The starting design is an antibody Fv directed at an HNH/Endo VII superfamily nuclease toxin domain-containing protein from Jiangella anatolica.

Target sequence: MCGTPAPNLTPEGAGRSGAFNQAKRDSGVPTSMSPSRVLPNVNKRDKVQPGRRYEWDLPSAGGGTRTVVIRDDSKGHFWGPGNSQNRGPHFNTQDGGHYDY

Starting design: VH: QVQLVQSGAEVRKPGASVKVSCKASGDTSTDYVISWVRQAPGQGLEWMGGIEVSINVTNYAQAFQGRVTITANESTSTAYMELSSLRSEDTAIYYCARSDSYDTGFDYWGAGTLVTVSS VL: DIQMTQSPSTLSASIGDRVTITCRASEGIHDLLAWYQQKPGKAPKLLIYKSPGGESGAPSRFSGSGSGTDFTLTISSLQPDDFATYYCQQFYNLPYTFGGGTKLEIK

This is the structural model for those sequences.
């Protein structure tokens, strides 16, 4: 449980394009659909981080819209030498999916 | 060393379309964004749109939405910009420019393609 | 859209002068601003990326400053090669708009 990195959900052999398309499929976004917005990767403290944030406005089941987010952590995460949570470049989905590329 | 080579000058009549190409050479394994920027005679720079090539994400400036189509062929490292329903005001030099997928500064520029729209 | 207001539109100065060009964004863009130099008949060239403190291929006499909405490009000692038009561009939010440009003329 603790200290185990999230599994990679990218299909084997699928570069960055395949990782992105898998993140879209898992999030219910048609793979042909362009984002509604492409934004900087800004953390909760309003500080720009490497990467981008892709957003789609999709219909909600109850009417209105819902926003789907896929984040590109283009530099990955580094928590210190030997840390099991260190990770290379990847996409993230809102449900915590990780898509290495 | 990345180089961007654009297609040659074009002359069109009002109402026609034009398609300009931009071929990248050098490091073809690097993810990148190709943007299109135009400059009318004696005027400033105007960002038209761009494409993040490896994931095929396109975006257009609102002023060109519906008239511009940006595409890319990753296997040939070539991006294309097509502008339709041309008017005399579209006479300009059209540049392609490249940025890293991780950053947006345009560190490589093509030499420009002059598009002249006249009756 | 984020509007970029650049001033002055034309600046006349002598070789050796210190010159300052300003760029104001209509909303906060953090440090996500670039400066370009364009000489007549040539494509623009990136001078400064992520002003200030970003990566630069420009000569050391070029420096950028500012954050949020107000930015400056400074040339500490103007050289003949610096005669050009200068543009700022924000890359915080699409569309990535340019300023209107500043034409730097050598007296």
């Amino acid at each position: 449980m603790c200290g185990t990195p999230a599994p990679n959900l990218t299909p084997e052999g699928a570069g960055r394009s395949g990782a992105f398309n898998q993140a879209k499929r898992d999030s219910g976004v048609p793979t042909s659909m362009s984002p509604s917005r492409v934004l900087p990767n800004v953390n909760k403290r309003d500080k720009v981080q490497p990467g981008r944030r892709y957003e789609w406005d999709l219909p909600s089941a109850g009417g209105g819209t819902r926003t789907v987010v896929i984040r590109d952590d283009s530099k990955g995460h580094f928590w210190g030498p030997g840390n099991s949570q260190n990770r290379g470049p990847h996409f993230n989905t809102q449900d915590g999916g990780h898509y290495d590329y | 060393q990345v180089q961007l080579v654009q297609s040659g000058a074009e002359v069109r009549k009002p109402g026609a379309s034009v398609k300009v190409s931009c071929k990248a050479s050098g490091d073809t394994s690097t993810d990148y964004v190709i943007s299109w920027v135009r400059q009318a005679p004696g005027q400033g720079l105007e960002w038209m749109g761009g494409i993040e090539v490896s994931i095929n994400v396109t975006n257009y400036a609102q002023a060109f939405q519906g008239r511009v189509t940006i595409t890319a062929n990753e296997s040939t490292s070539t991006a294309y910009m097509e502008l339709s329903s041309l008017r005399s005001e579209d006479t300009a030099i059209y540049y392609c420019a490249r940025s890293d997928s991780y950053d947006t500064g345009f560190d490589y520029w093509g030499a420009g393609t002059l598009v002249t729209v006249s009756s | 859209d984020i509007q970029m207001t650049q001033s002055p539109s034309t600046l006349s100065a002598s070789i050796g002068d210190r010159v300052t060009i300003t760029c104001r964004a209509s909303e906060g863009i953090h440090d996500l601003l670039a400066w370009y130099q364009q000489k007549p008949g040539k494509a623009p060239k990136l001078l400064i990326y992520k002003s200030p403190g970003g990566e630069s291929g420009a000569p050391s006499r070029f420096s950028g400053s500012g954050s949020g909405t107000d930015f400056t490009l400074t040339i500490s000692s103007l050289q003949p090669d610096d005669f050009a038009t200068y543009y700022c561009q924000q890359f915080y939010n699409l569309p990535y708009t340019f300023g209107g440009g500043t034409k730097l003329e050598i007296k």

Residues are numbered sequentially along each chain. Heavy-chain CDR-H2 lies against the target's helical Arg16, Ser17 and Phe20 and reaches its strand residues Arg52 and Tyr54. The light chain covers the target's Val38, Pro40, Asp46 and Val48. All structures and outcomes here come from prediction, with nothing measured in an assay.

## Trial 1: heavy-chain Asp31

In CDR-H1, Asp31 forms a salt bridge with the target's Arg16. What happens on changing aspartate 31 to glutamate? Predicted affinity holds about level, and the starting design stays. Glu31 touches Arg16 without the bridge, which suggests that the bridge contributes little.

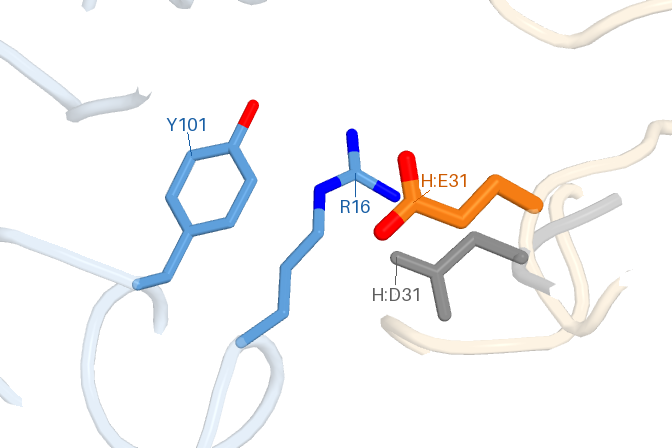
Heavy-chain aspartate 31 to glutamate beside target Arg16 and Tyr101, with the old side chain gray, the new one orange and target residues blue. Dashes in these pictures mark polar contacts in a single prediction; the discussion ignores those that don't recur across predictions.

## Trial 2: heavy-chain Ile55

Ile55, in CDR-H2, rests against the target's Arg16, Phe20 and Tyr54. How does changing isoleucine 55 to threonine fare? It comes out far behind in the prediction, with no reliable placement for the residue. A smaller, polar side chain probably serves this aromatic patch poorly.

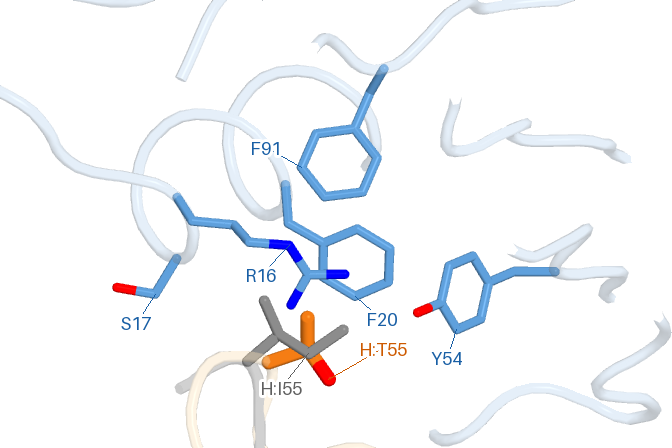
Heavy-chain isoleucine 55 to threonine, with target Arg16, Phe20 and Tyr54.

## Trial 3: heavy-chain Ser54

Neighboring Ser54 hydrogen-bonds to the target's Arg16 and makes a backbone hydrogen bond with its Ser17. What follows from changing serine 54 to leucine? The score is much the same, so the running best stands. Leu54 only grazes both residues, and heavy-chain Glu52 loses its bridge to Arg16. Gains elsewhere, including a backbone hydrogen bond between heavy-chain Thr58 and target Ser34, may compensate.

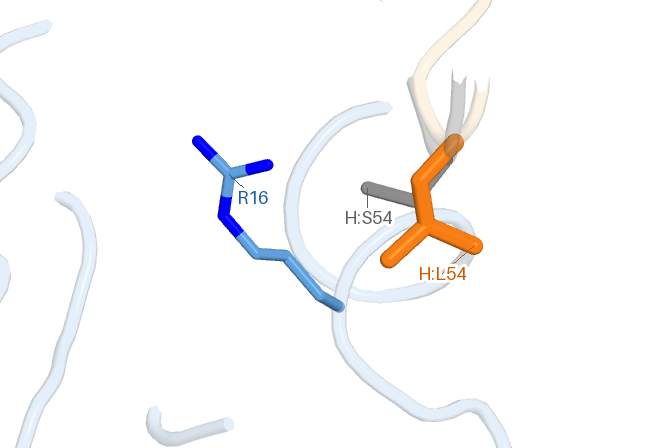
Heavy-chain serine 54 to leucine, with target Arg16.

## Trial 4: light-chain Tyr92

In CDR-L3, Tyr92 leans on the target's Pro40. What does changing tyrosine 92 to serine do? The variant is predicted to bind better and becomes the running best. Light-chain Ser92 and Phe91 both make backbone hydrogen bonds with target Arg52, while light-chain Leu94 pairs backbones with target Val38. Heavy-chain Glu52 and Ser101 give up their bonds to Arg52. The smaller side chain seems to let CDR-L3 settle against the target's strands.

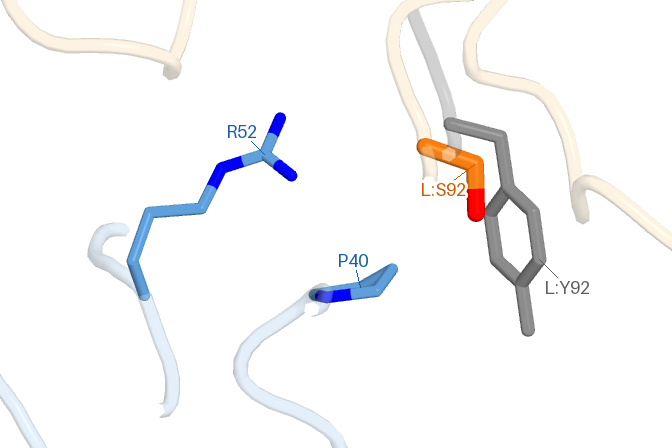
Light-chain tyrosine 92 to serine, with target Pro40 and Arg52.

## Trial 5: light-chain Leu32

Leu32, in CDR-L1, contacts the target's Pro40 and Val48. Where does changing leucine 32 to lysine lead? Predicted affinity falls. Lys32 merely brushes Val48, and its charge is presumably a poor match for two nonpolar partners.

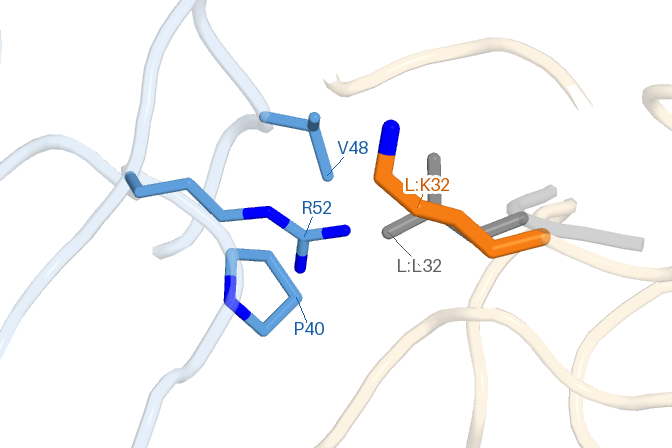
Light-chain leucine 32 to lysine, with target Pro40, Val48 and Arg52.

## Trial 6: heavy-chain Glu52

Glu52, in CDR-H2, makes a salt bridge with the target's Arg16 and a hydrogen bond with its Tyr54, though it lies near the like-charged target Asp72. What about changing glutamate 52 to tyrosine? The result is expected to be a far weaker binder, and its pose is uncertain. Lost charge and added bulk could both be responsible.

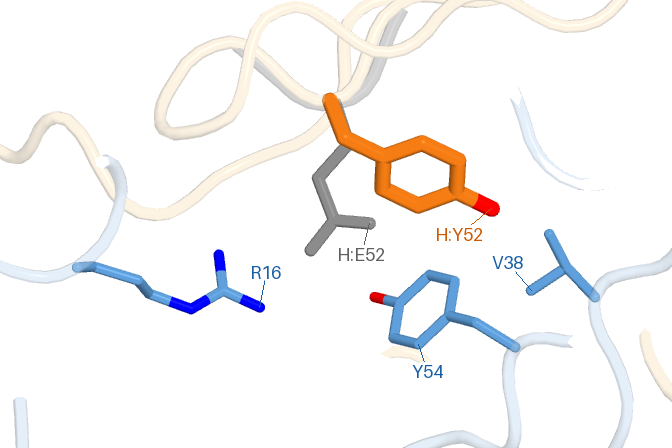
Heavy-chain glutamate 52 to tyrosine, laid onto the earlier design's pose, with target Arg16, Val38 and Tyr54.

## Trial 7: light-chain Asn93

Asn93, in CDR-L3, touches the target's Leu39. How does the design respond to changing asparagine 93 to proline? It comes out ahead in the prediction, and the change is kept. Pro93 only skims target Val38, Leu39, Pro40 and Arg52, so contacts do not explain the gain. Proline may stiffen the loop in a useful shape.

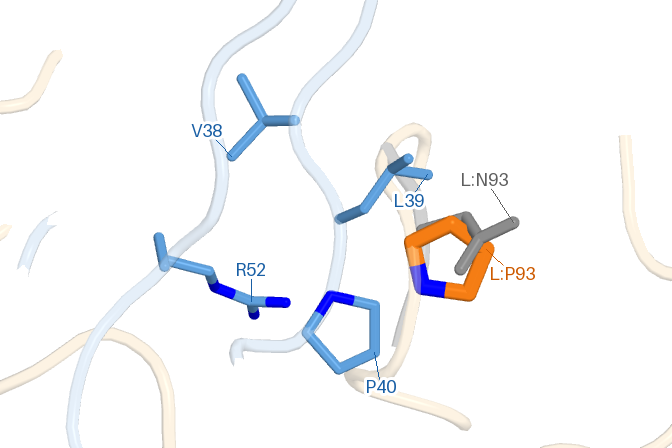
Light-chain asparagine 93 to proline, with target Val38, Leu39, Pro40 and Arg52.

## Trial 8: light-chain Ser92

Ser92 has its backbone hydrogen bond with the target's Arg52. What comes of changing serine 92 to phenylalanine? By the score, it is inferior to the running best. Phe92 lies on target Pro40, as tyrosine did, and neither it nor light-chain Phe91 bonds to Arg52. A ring here probably holds the loop away.

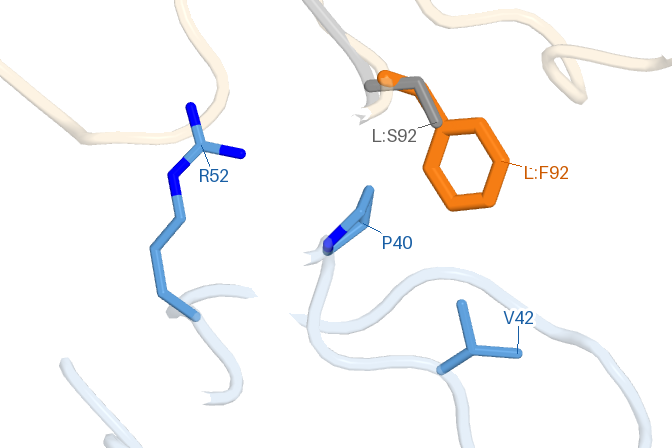
Light-chain serine 92 to phenylalanine, with target Pro40, Val42 and Arg52.

## Trial 9: light-chain His30

In CDR-L1, His30 now hydrogen-bonds to the target's Asp46 and touches its Val48. What is the effect of changing histidine 30 to valine? The variant is predicted to bind worse. Val30 meets target Pro40 and Val48, but that nonpolar contact apparently cannot replace the hydrogen bond.

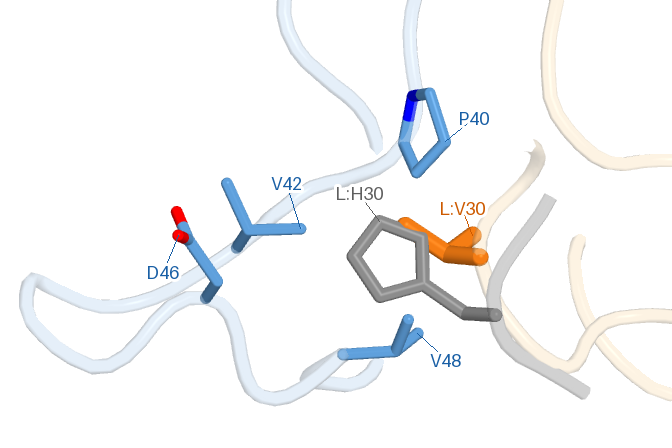
Light-chain histidine 30 to valine, with target Pro40, Asp46 and Val48.

## Trial 10: heavy-chain Tyr102

Tyr102, in CDR-H3, now lies against the target's Arg52 and makes a backbone hydrogen bond with it. What if we change tyrosine 102 to arginine? Predicted affinity hardly moves, and tyrosine stays. Arg102 makes only glancing contact with target Gly51, Ser74 and Lys75, so tyrosine's contacts may be worth fairly little.

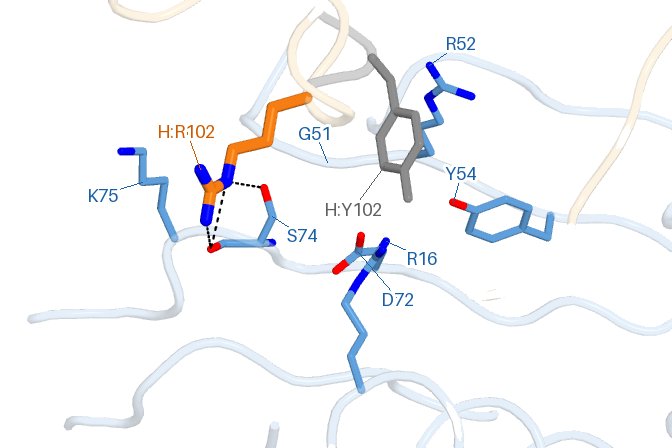
Heavy-chain tyrosine 102 to arginine, with target Gly51, Arg52, Ser74 and Lys75.

## Trial 11: heavy-chain Ile55

Ile55 still sits against the target's Arg16, Phe20 and Tyr54. How does changing isoleucine 55 to glycine turn out? Predicted affinity drops steeply, and no dependable pose emerges. Taken with threonine, this suggests that the patch needs a substantial hydrophobic side chain.

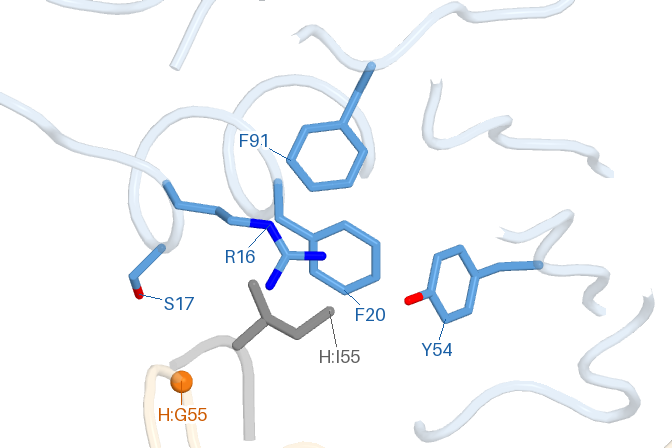
Heavy-chain isoleucine 55 to glycine, laid onto the earlier design's pose, with target Arg16, Phe20 and Tyr54.

## Trial 12: heavy-chain Asp103

Asp103, in CDR-H3, sits at the fringe of the target's Gln49, Pro50 and Gly51. What happens on changing aspartate 103 to histidine? The design comes out behind in the prediction. His103 hydrogen-bonds to the Gly51 backbone and presses on target Arg52, while light-chain Phe91 and Ser92 lose their bonds to that arginine. The new contacts may come at CDR-L3's expense.

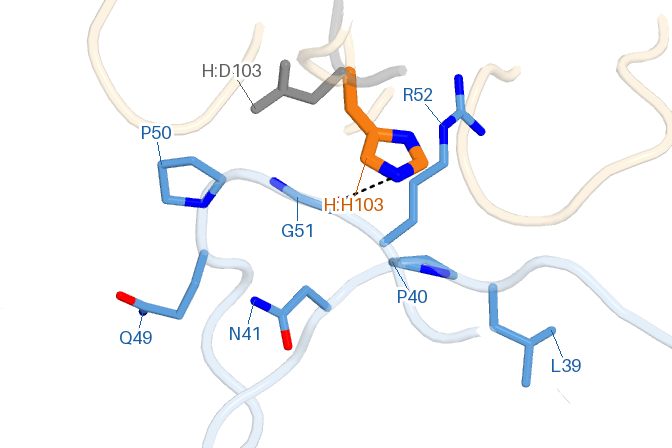
Heavy-chain aspartate 103 to histidine, with target Gln49, Pro50, Gly51 and Arg52.

## Trial 13: light-chain Ser92

Ser92 retains its backbone hydrogen bond with the target's Arg52. What does changing serine 92 to glutamate bring? A weaker binder is expected. Glu92 rests on target Pro40 instead of bonding to Arg52, and heavy-chain Asp31 loses its salt bridge. All three larger residues at 92 end up on Pro40, so size probably matters more than charge.

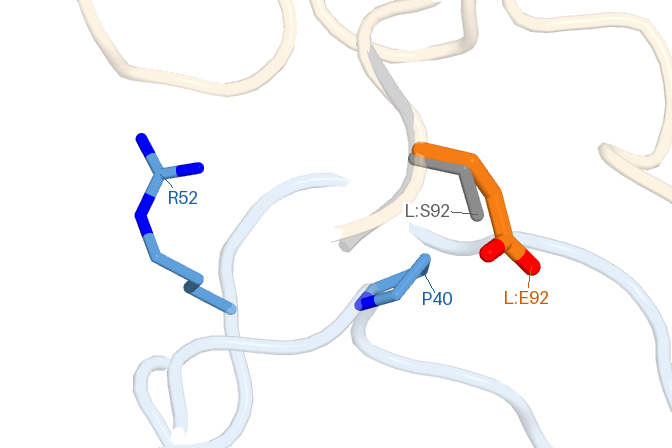
Light-chain serine 92 to glutamate, with target Pro40 and Arg52.

## Trial 14: heavy-chain Asp31

In the running best, Asp31 bridges to the target's Arg16. How does changing aspartate 31 to glutamine compare? The two are about even by the score, and aspartate remains. Gln31 touches Arg16 as glutamate did, so even the charge appears dispensable.

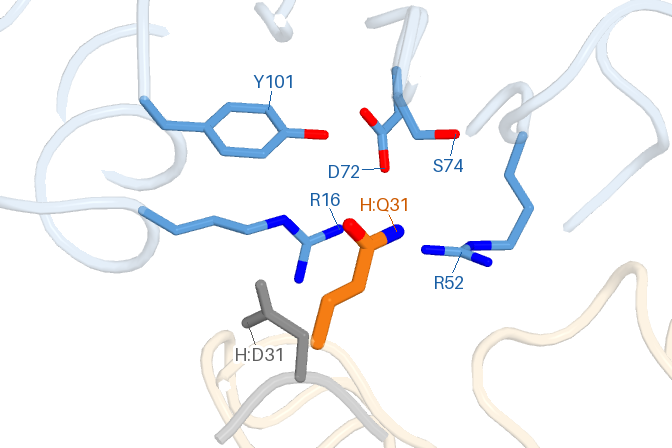
Heavy-chain aspartate 31 to glutamine, with target Arg16 and Arg52.

## Trial 15: light-chain Leu94

Leu94, in CDR-L3, meets the target's Val38 through side-chain contact and a hydrogen bond between backbones. What results from changing leucine 94 to methionine? It is predicted to bind about equally well and is not adopted. Met94 preserves both interactions. Light-chain Phe91 and Ser92 lose their bonds to target Arg52, but heavy-chain Glu52 regains its bridge there and heavy-chain Thr58 bonds to target Ser34, perhaps balancing the loss.

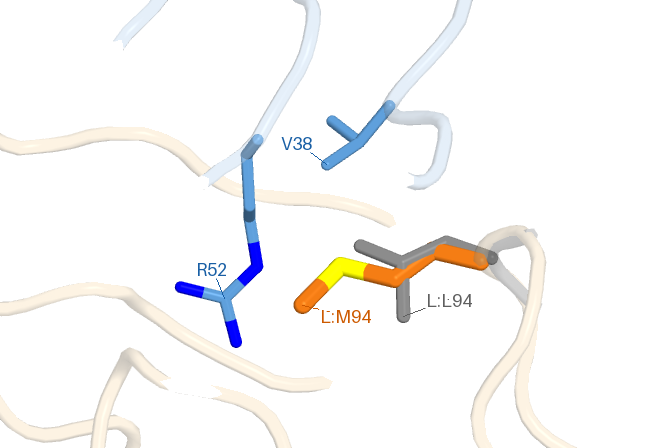
Light-chain leucine 94 to methionine, with target Val38 and Arg52.

## Trial 16: heavy-chain Tyr102

Tyr102 keeps its contact and backbone hydrogen bond with the target's Arg52. What about changing tyrosine 102 to tryptophan? Predicted affinity rises, making this the running best. Trp102 retains both interactions and also reaches target Tyr54, so the broader ring probably covers more of the strand surface.

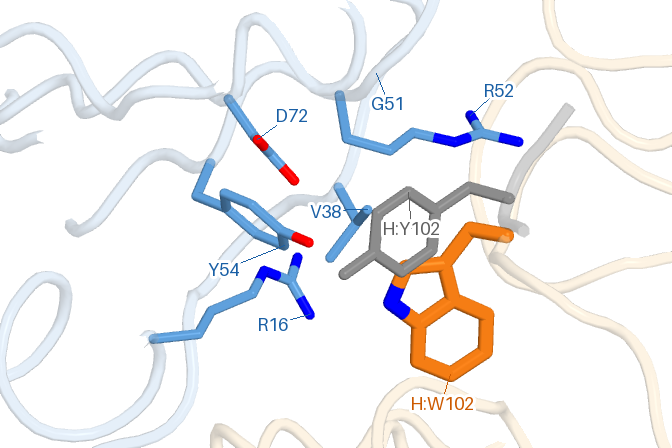
Heavy-chain tyrosine 102 to tryptophan, with target Arg52 and Tyr54.

## What this target wants

The overall best design carries light-chain Ser92 and Pro93 and heavy-chain Trp102. It comes out far ahead of the start in the prediction, with a confidently modelled interface.

Final design: VH: QVQLVQSGAEVRKPGASVKVSCKASGDTSTDYVISWVRQAPGQGLEWMGGIEVSINVTNYAQAFQGRVTITANESTSTAYMELSSLRSEDTAIYYCARSDSWDTGFDYWGAGTLVTVSS VL: DIQMTQSPSTLSASIGDRVTITCRASEGIHDLLAWYQQKPGKAPKLLIYKSPGGESGAPSRFSGSGSGTDFTLTISSLQPDDFATYYCQQFSPLPYTFGGGTKLEIK

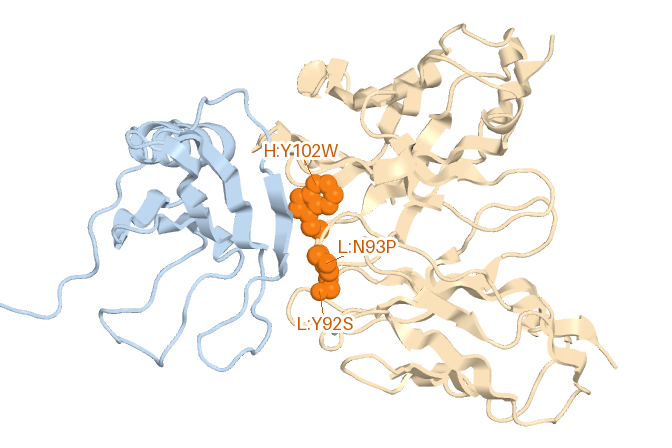
The whole final complex, with the target pale blue, the binder pale orange and the side chains that differ from the start as orange spheres.

On the heavy chain, the predictions favor hydrophobic Ile55 against the target's Arg16 and Phe20, acidic Glu52 between its Arg16 and Tyr54, and a broad tryptophan ring at 102 across its Arg52 and Tyr54. On the light chain, they favor a small serine at 92 followed by proline, with backbone hydrogen bonds to target Arg52 and Val38. They also favor nonpolar Leu32 over target Pro40 and Val48, and His30 bonding to target Asp46.

Heavy-chain 31 and 54 tolerate the replacements tried, and light-chain 94 accepts leucine or methionine. The predictions argue most strongly against shrinking heavy-chain 55 or putting tyrosine at heavy-chain 52. They also disfavor histidine at heavy-chain 103 and, on the light chain, bulk at 92, lysine at 32 and valine at 30.